# Antibody Fv mutations against small protein A

A methionine on one strand of small protein A (TmRNA-binding) lies against the heavy chain of the starting antibody, while the light chain reaches a nearby loop and helix. All structures and outcomes here are computed, and none rests on a binding measurement.

Target: MRYLFMIVVMLFITGCSSMTKENYDKLHVGMTYTEVRDIFGKANHCDSFIGMRDCMWGDETQYIKIKFVDDKVMLTSSKGLK

Starting Fv: VH: QVQLQQSRAELARPGASVKMSCKASGYTFTKGLIQWVKQRPGQALEWIGYIVPAFDESKNNQKFKDKATLTADKSSSTAYMQLSSLTSDDSAVYYCARIIGSSSYWGQGTTLTVSS VL: DIVLTQSPAILSVTPGDSVSLSCRASQSVHKALHWYQQRSHESPRLLITYINTLASGIPSRFSGNGSGTDFTLNINSVETEDFGMYFCQQMRRSSITFGGGTKLEIK

Numbering is sequential along each chain. Each round mutates the best design so far and is compared with it, and only mutations from an improved design carry forward.

## Round 1: heavy-chain Y50→N and V52→Y, light-chain R92→G

Heavy-chain Y50 touches target V29 and L75 and hydrogen-bonds the M74 backbone. V52 rests on target M74 and L75, and light-chain R92 forms a salt bridge with target D25. Modeling suggests that the binder loses much of its affinity with these mutations. No reliable pose emerges. Shortening one side chain and enlarging its neighbor may spoil the hydrophobic fit.

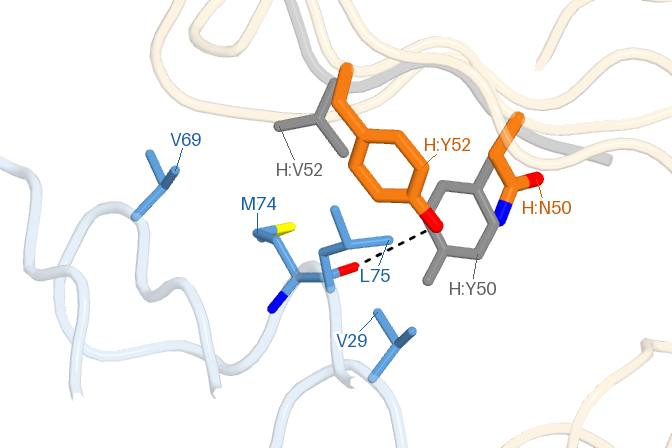
Heavy-chain Y50→N and V52→Y near target V29, M74 and L75, with old side chains gray, new ones orange and target residues blue. These views use one predicted model apiece and draw its polar contacts as dashes; only those that persist from model to model count as bonds in the text.

## Round 2: heavy-chain V52→I and S58→D, light-chain S94→K

Heavy-chain V52 sits against target M74 and L75, S58 has no lasting contact, and light-chain S94 grazes target T76. These mutations make for a much worse predicted binder. Its placement is uncertain, and the old contacts do not explain so large a loss.

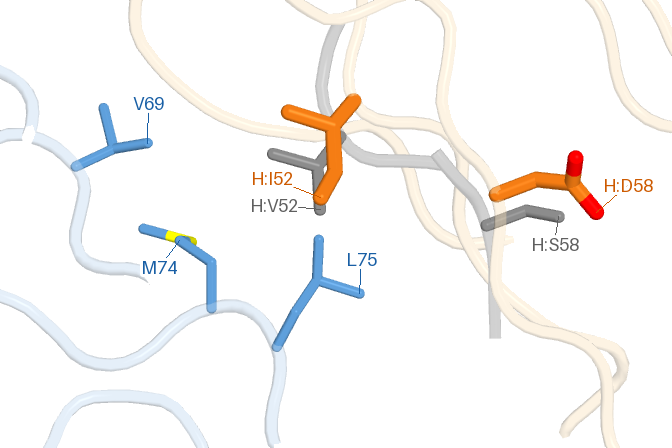
Heavy-chain V52→I and S58→D, overlaid on the earlier pose, with target V69, M74 and L75.

## Round 3: heavy-chain L33→D, light-chain A32→D and S94→K

Heavy-chain L33 contacts target M74, light-chain A32 meets target H28, and S94 skims target T76. With these mutations in place, predicted engagement is far worse than for the best design so far. The complex cannot be modeled reliably. Aspartate probably suits M74 poorly, since burying a charge against nonpolar atoms is costly.

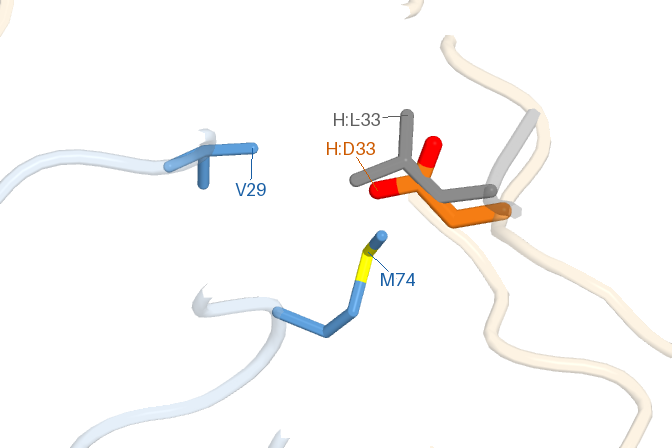
Heavy-chain L33→D, overlaid on the earlier pose, with target V29 and M74.

## Round 4: heavy-chain L33→M and F55→G, light-chain R93→W

Heavy-chain L33 touches target M74, and F55 covers target M52, K67, V69 and L75. Light-chain R93 lies against target Y24, salt-bridges D25 and pairs backbones with L27. This variant is predicted to bind far worse. Its pose is unresolved, plausibly because an aromatic surface and a charge pair disappear together.

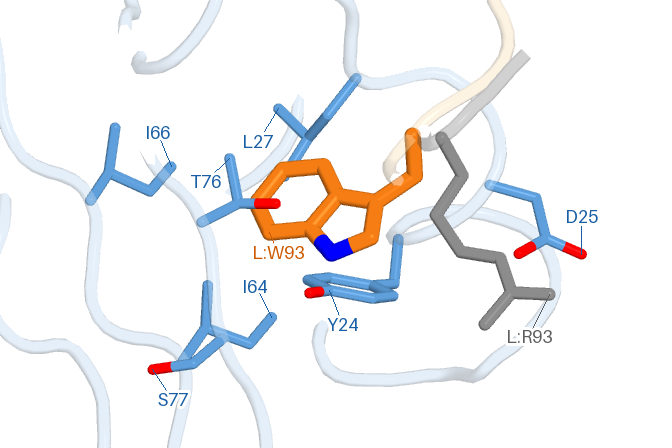
Light-chain R93→W, overlaid on the earlier pose, with target Y24, D25, L27 and T76.

## Round 5: heavy-chain L33→I, light-chain Y50→D and R92→D

Heavy-chain L33 leans on target M74. Light-chain Y50 rests on target H28 and hydrogen-bonds the V29 backbone, while R92 pairs with target D25. Modeling suggests a large loss of affinity. No dependable contacts can be assigned, but D92 could repel target D25, and D50 offers no ring for H28.

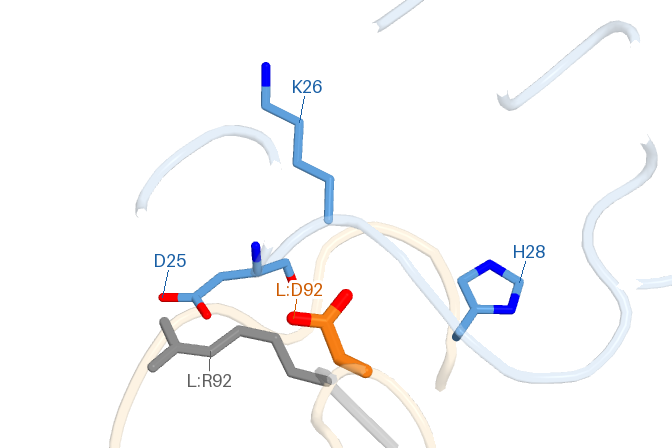
Light-chain R92→D near target D25, K26 and H28.

## Round 6: heavy-chain G32→E and F55→Y, light-chain R93→N

Heavy-chain G32 brushes target V69 and M74, F55 covers the patch around target M52, and light-chain R93 salt-bridges target D25. The mutations make for a far weaker binder in the model, with no clear binding position. Glutamate may be too large and polar for glycine's place, and asparagine cannot supply the salt bridge.

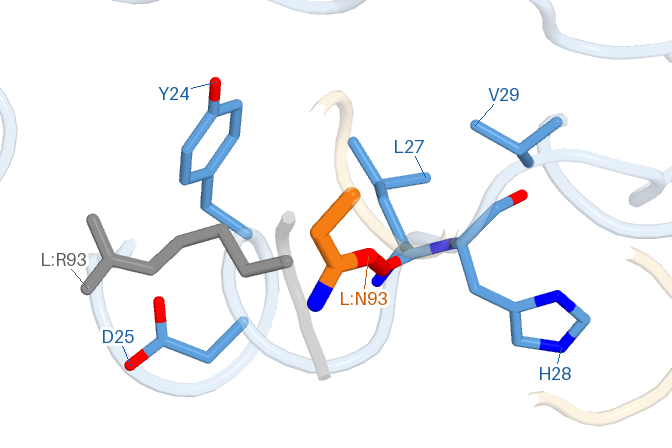
Light-chain R93→N near target Y24, D25 and L27.

## Round 7: heavy-chain L33→P, light-chain Y50→F and R92→K

Heavy-chain L33 meets target M74. Light-chain Y50 contacts target H28 and the V29 backbone, and R92 pairs with target D25. With these mutations, the target is predicted to be engaged less well. The pose is uncertain. Lysine preserves the charge, but phenylalanine lacks tyrosine's hydrogen-bonding hydroxyl and proline may distort the heavy-chain loop.

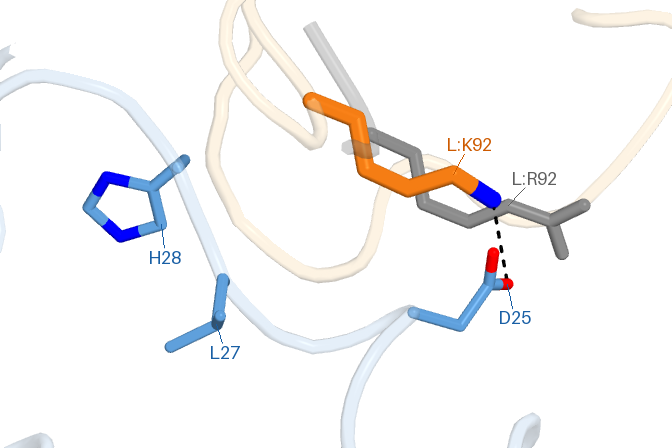
Light-chain R92→K near target D25, L27 and H28.

## Round 8: heavy-chain L33→R and A54→K, light-chain R93→S

Heavy-chain L33 touches target M74, A54 fits against target M52 and V69, and light-chain R93 salt-bridges target D25. This variant is expected to bind much worse, and it finds no convincing pose. Long, charged side chains probably clash with the nonpolar patch, while serine gives up the pairing with D25.

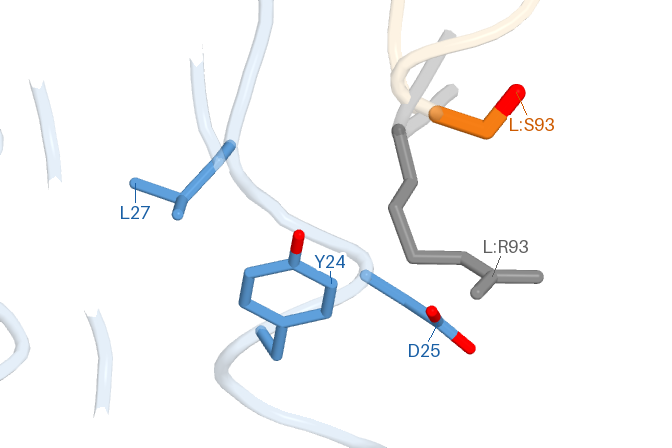
Light-chain R93→S, overlaid on the earlier pose, with target Y24, D25 and L27.

## Round 9: heavy-chain Y50→W, light-chain H30→Q and Y50→H

Heavy-chain Y50 hydrogen-bonds the target M74 backbone, light-chain Y50 does the same at target V29, and light-chain H30 touches target K26. Modeling suggests that the binder loses affinity. The new contacts are unknown. Both replacements for tyrosine are aromatic, but their polar atoms may miss the backbone groups that a hydroxyl reaches.

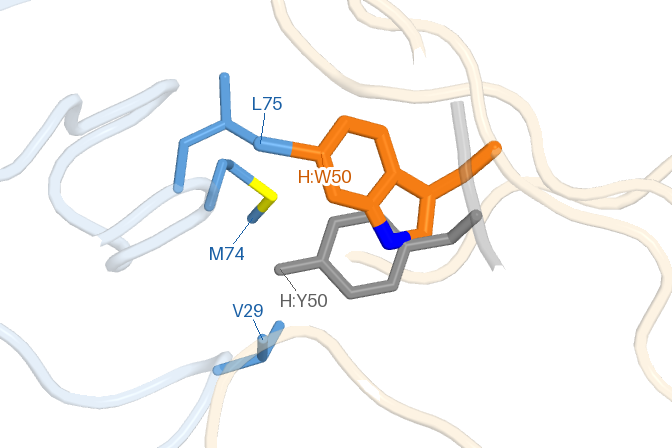
Heavy-chain Y50→W near target V29, M74 and L75.

## Round 10: heavy-chain K31→S, A54→W and F55→V

K31 grazes target V69, A54 meets target M52 and V69, and F55 spans both, along with target K67 and L75. These mutations make for a much poorer predicted binder, with no trustworthy pose. Tryptophan may crowd alanine's spot, while valine probably covers less surface than phenylalanine.

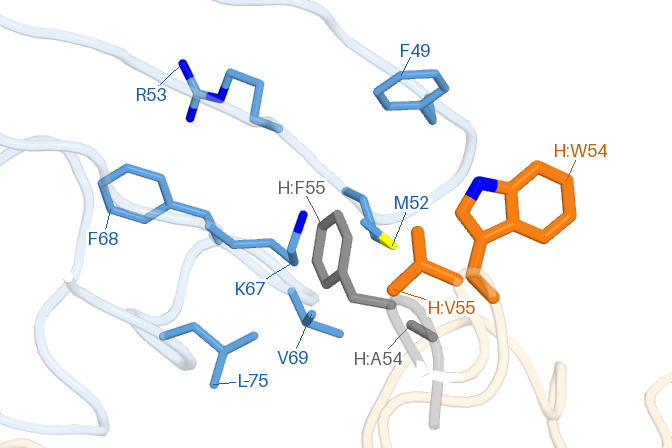
Heavy-chain A54→W and F55→V near target M52, K67, V69 and L75.

## Round 11: light-chain H30→Y, A32→G and R92→N

H30 touches target K26, A32 rests on target H28, and R92 salt-bridges target D25. With these mutations in place, predicted engagement is better, and all three carry forward.

Y30 lies across target D25 and K26, G32 only brushes H28, and N92 hydrogen-bonds the D25 backbone. Broader ring contact and the new hydrogen bond may outweigh the lost salt bridge, though no mutation is tested alone.

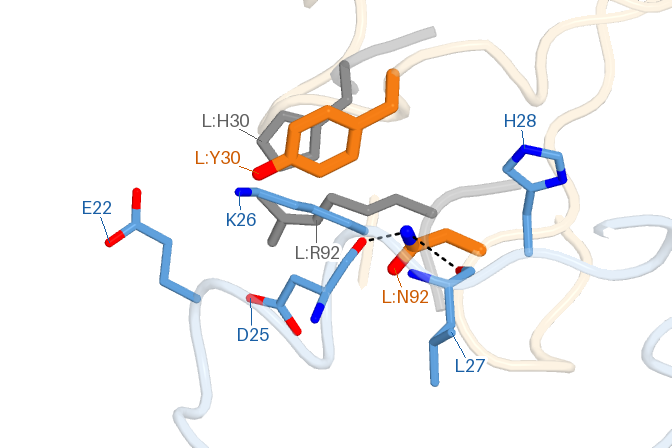
Light-chain H30→Y and R92→N near target D25, K26 and H28.

## Round 12: heavy-chain Y50→F, light-chain Y30→A and R93→E

Heavy-chain Y50 hydrogen-bonds the target M74 backbone. Light-chain Y30 covers target D25 and K26, while R93 salt-bridges D25 and hydrogen-bonds target L27 and T76. This variant is predicted to bind far worse and cannot be placed reliably. Losing the hydroxyl, losing the ring and setting glutamate beside D25 could each contribute.

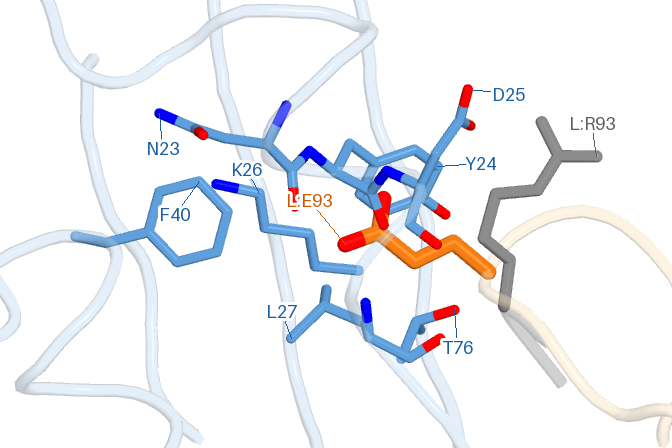
Light-chain R93→E, overlaid on the earlier pose, with target Y24, D25, L27 and T76.

## Round 13: heavy-chain G32→Y, L33→P and S58→T

G32 skims target V69 and M74, L33 sits against M74, and S58 makes no consistent contact. Modeling suggests a steep drop in affinity and gives no firm pose. A bulky ring followed by proline may reshape the loop that faces M74.

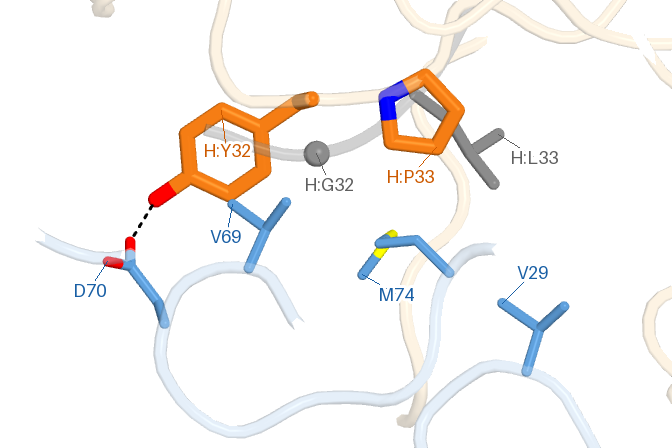
Heavy-chain G32→Y and L33→P near target V69 and M74.

## Round 14: heavy-chain D56→S, light-chain M91→L and I96→L

Light-chain M91 touches target V29, whereas light-chain I96 and heavy-chain D56 have no lasting target contact. These mutations make for a much better predicted binder, and all are kept.

L91 forms a backbone-to-backbone hydrogen bond with target V29, and L96 now rests against that valine. Heavy-chain S56 still has no regular contact, and light-chain R93 comes close to the like-charged target K21. The leucines probably seat V29 more snugly, but a contribution from S56 cannot be excluded.

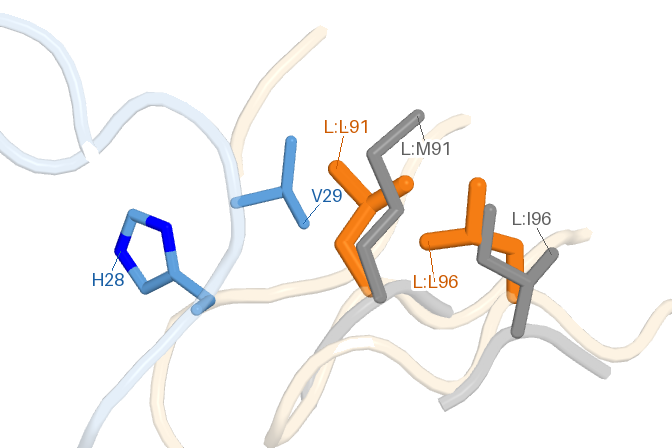
Light-chain M91→L and I96→L near target H28 and V29.

## Round 15: heavy-chain K31→Y and K59→F, light-chain R93→T

Heavy-chain K31 grazes target V69 and D70, while K59 lies on target L75 and hydrogen-bonds the T76 backbone. Light-chain R93 pairs with target D25 and L27 and sits near K21. With these mutations, predicted engagement is far worse.

The pose shifts. Heavy-chain Y31 meets target G51, F59 has no stable contact, and light-chain T93 only brushes target L75, T76 and S77. Heavy-chain T30 and A54 reach target F49, V52 leaves M74 and L75 for K67, and Y50 loses its bond to M74. Removing polar anchors on both chains may let the antibody slide.

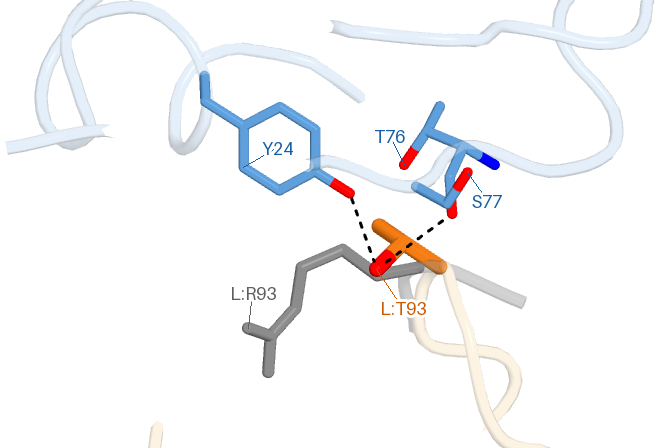
Light-chain R93→T near target Y24, T76 and S77, with the old binder overlaid on the new pose.

## Round 16: light-chain Y30→H, G32→A and N92→P

Y30 covers target D25 and K26, G32 skims target H28, and N92 hydrogen-bonds the target backbone at D25 and L27. This variant is expected to bind much worse.

H30 keeps only K26, A32 presses on H28, and P92 makes glancing contacts without hydrogen bonds. Light-chain Y50 and L91 lose their bonds to target V29, and heavy-chain K59 leaves target L75. New contacts from heavy-chain I100 to target M74 and light-chain R93 to target L27 evidently fail to compensate. Proline may disturb the loop's backbone pairing, although the two reversions could also matter.

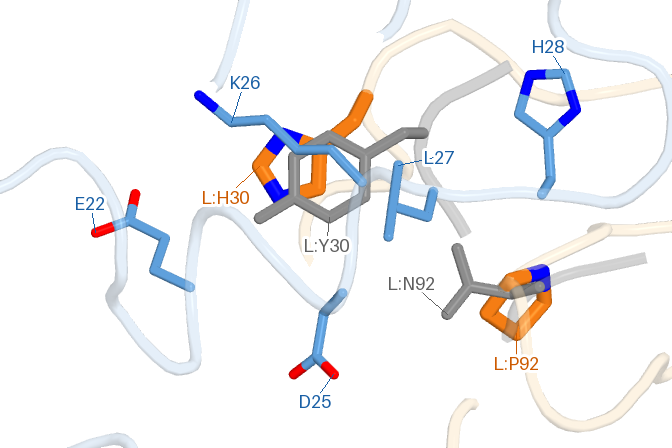
Light-chain Y30→H and N92→P near target D25, K26, L27 and H28.

## The final design

The round 14 design is the overall best, with a confidently modeled interface and far better predicted binding than the start. It carries heavy-chain D56→S and light-chain H30→Y, A32→G, M91→L, R92→N and I96→L.

Final Fv: VH: QVQLQQSRAELARPGASVKMSCKASGYTFTKGLIQWVKQRPGQALEWIGYIVPAFSESKNNQKFKDKATLTADKSSSTAYMQLSSLTSDDSAVYYCARIIGSSSYWGQGTTLTVSS VL: DIVLTQSPAILSVTPGDSVSLSCRASQSVYKGLHWYQQRSHESPRLLITYINTLASGIPSRFSGNGSGTDFTLNINSVETEDFGMYFCQQLNRSSLTFGGGTKLEIK

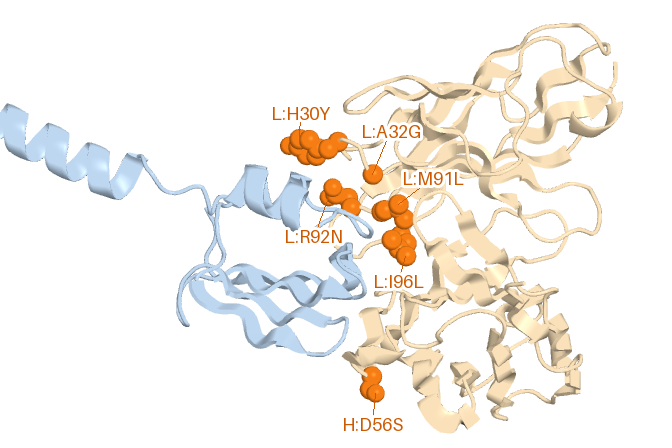
The whole final complex, with the target pale blue, the binder pale orange and side chains that differ from the start as orange spheres.

## What the target wants

Because mutations always come in groups, preferences at single positions are inferences.

On the heavy chain, the predictions favor a close nonpolar fit to the target's strands: L33 and V52 against M74, and small A54 beside aromatic F55 over M52. Around that patch, Y50 and K59 hydrogen-bond the target backbone at M74 and T76, and E57 pairs with target K67.

On the light chain, they favor Y30 over target D25 and K26, Y50 against target H28, and leucines at 91 and 96 beside target V29. Neutral N92 bonds to the target backbone, R93 supplies the salt bridge to D25, and S94 hydrogen-bonds target T76.

The predictions disfavor charges in the nonpolar patch, bulk at heavy-chain 32 and 54, and proline at heavy-chain 33 or light-chain 92. Every variant that replaces either Y50, heavy-chain L33, V52 or F55, or light-chain R93 is predicted to bind worse, so these are the residues to preserve.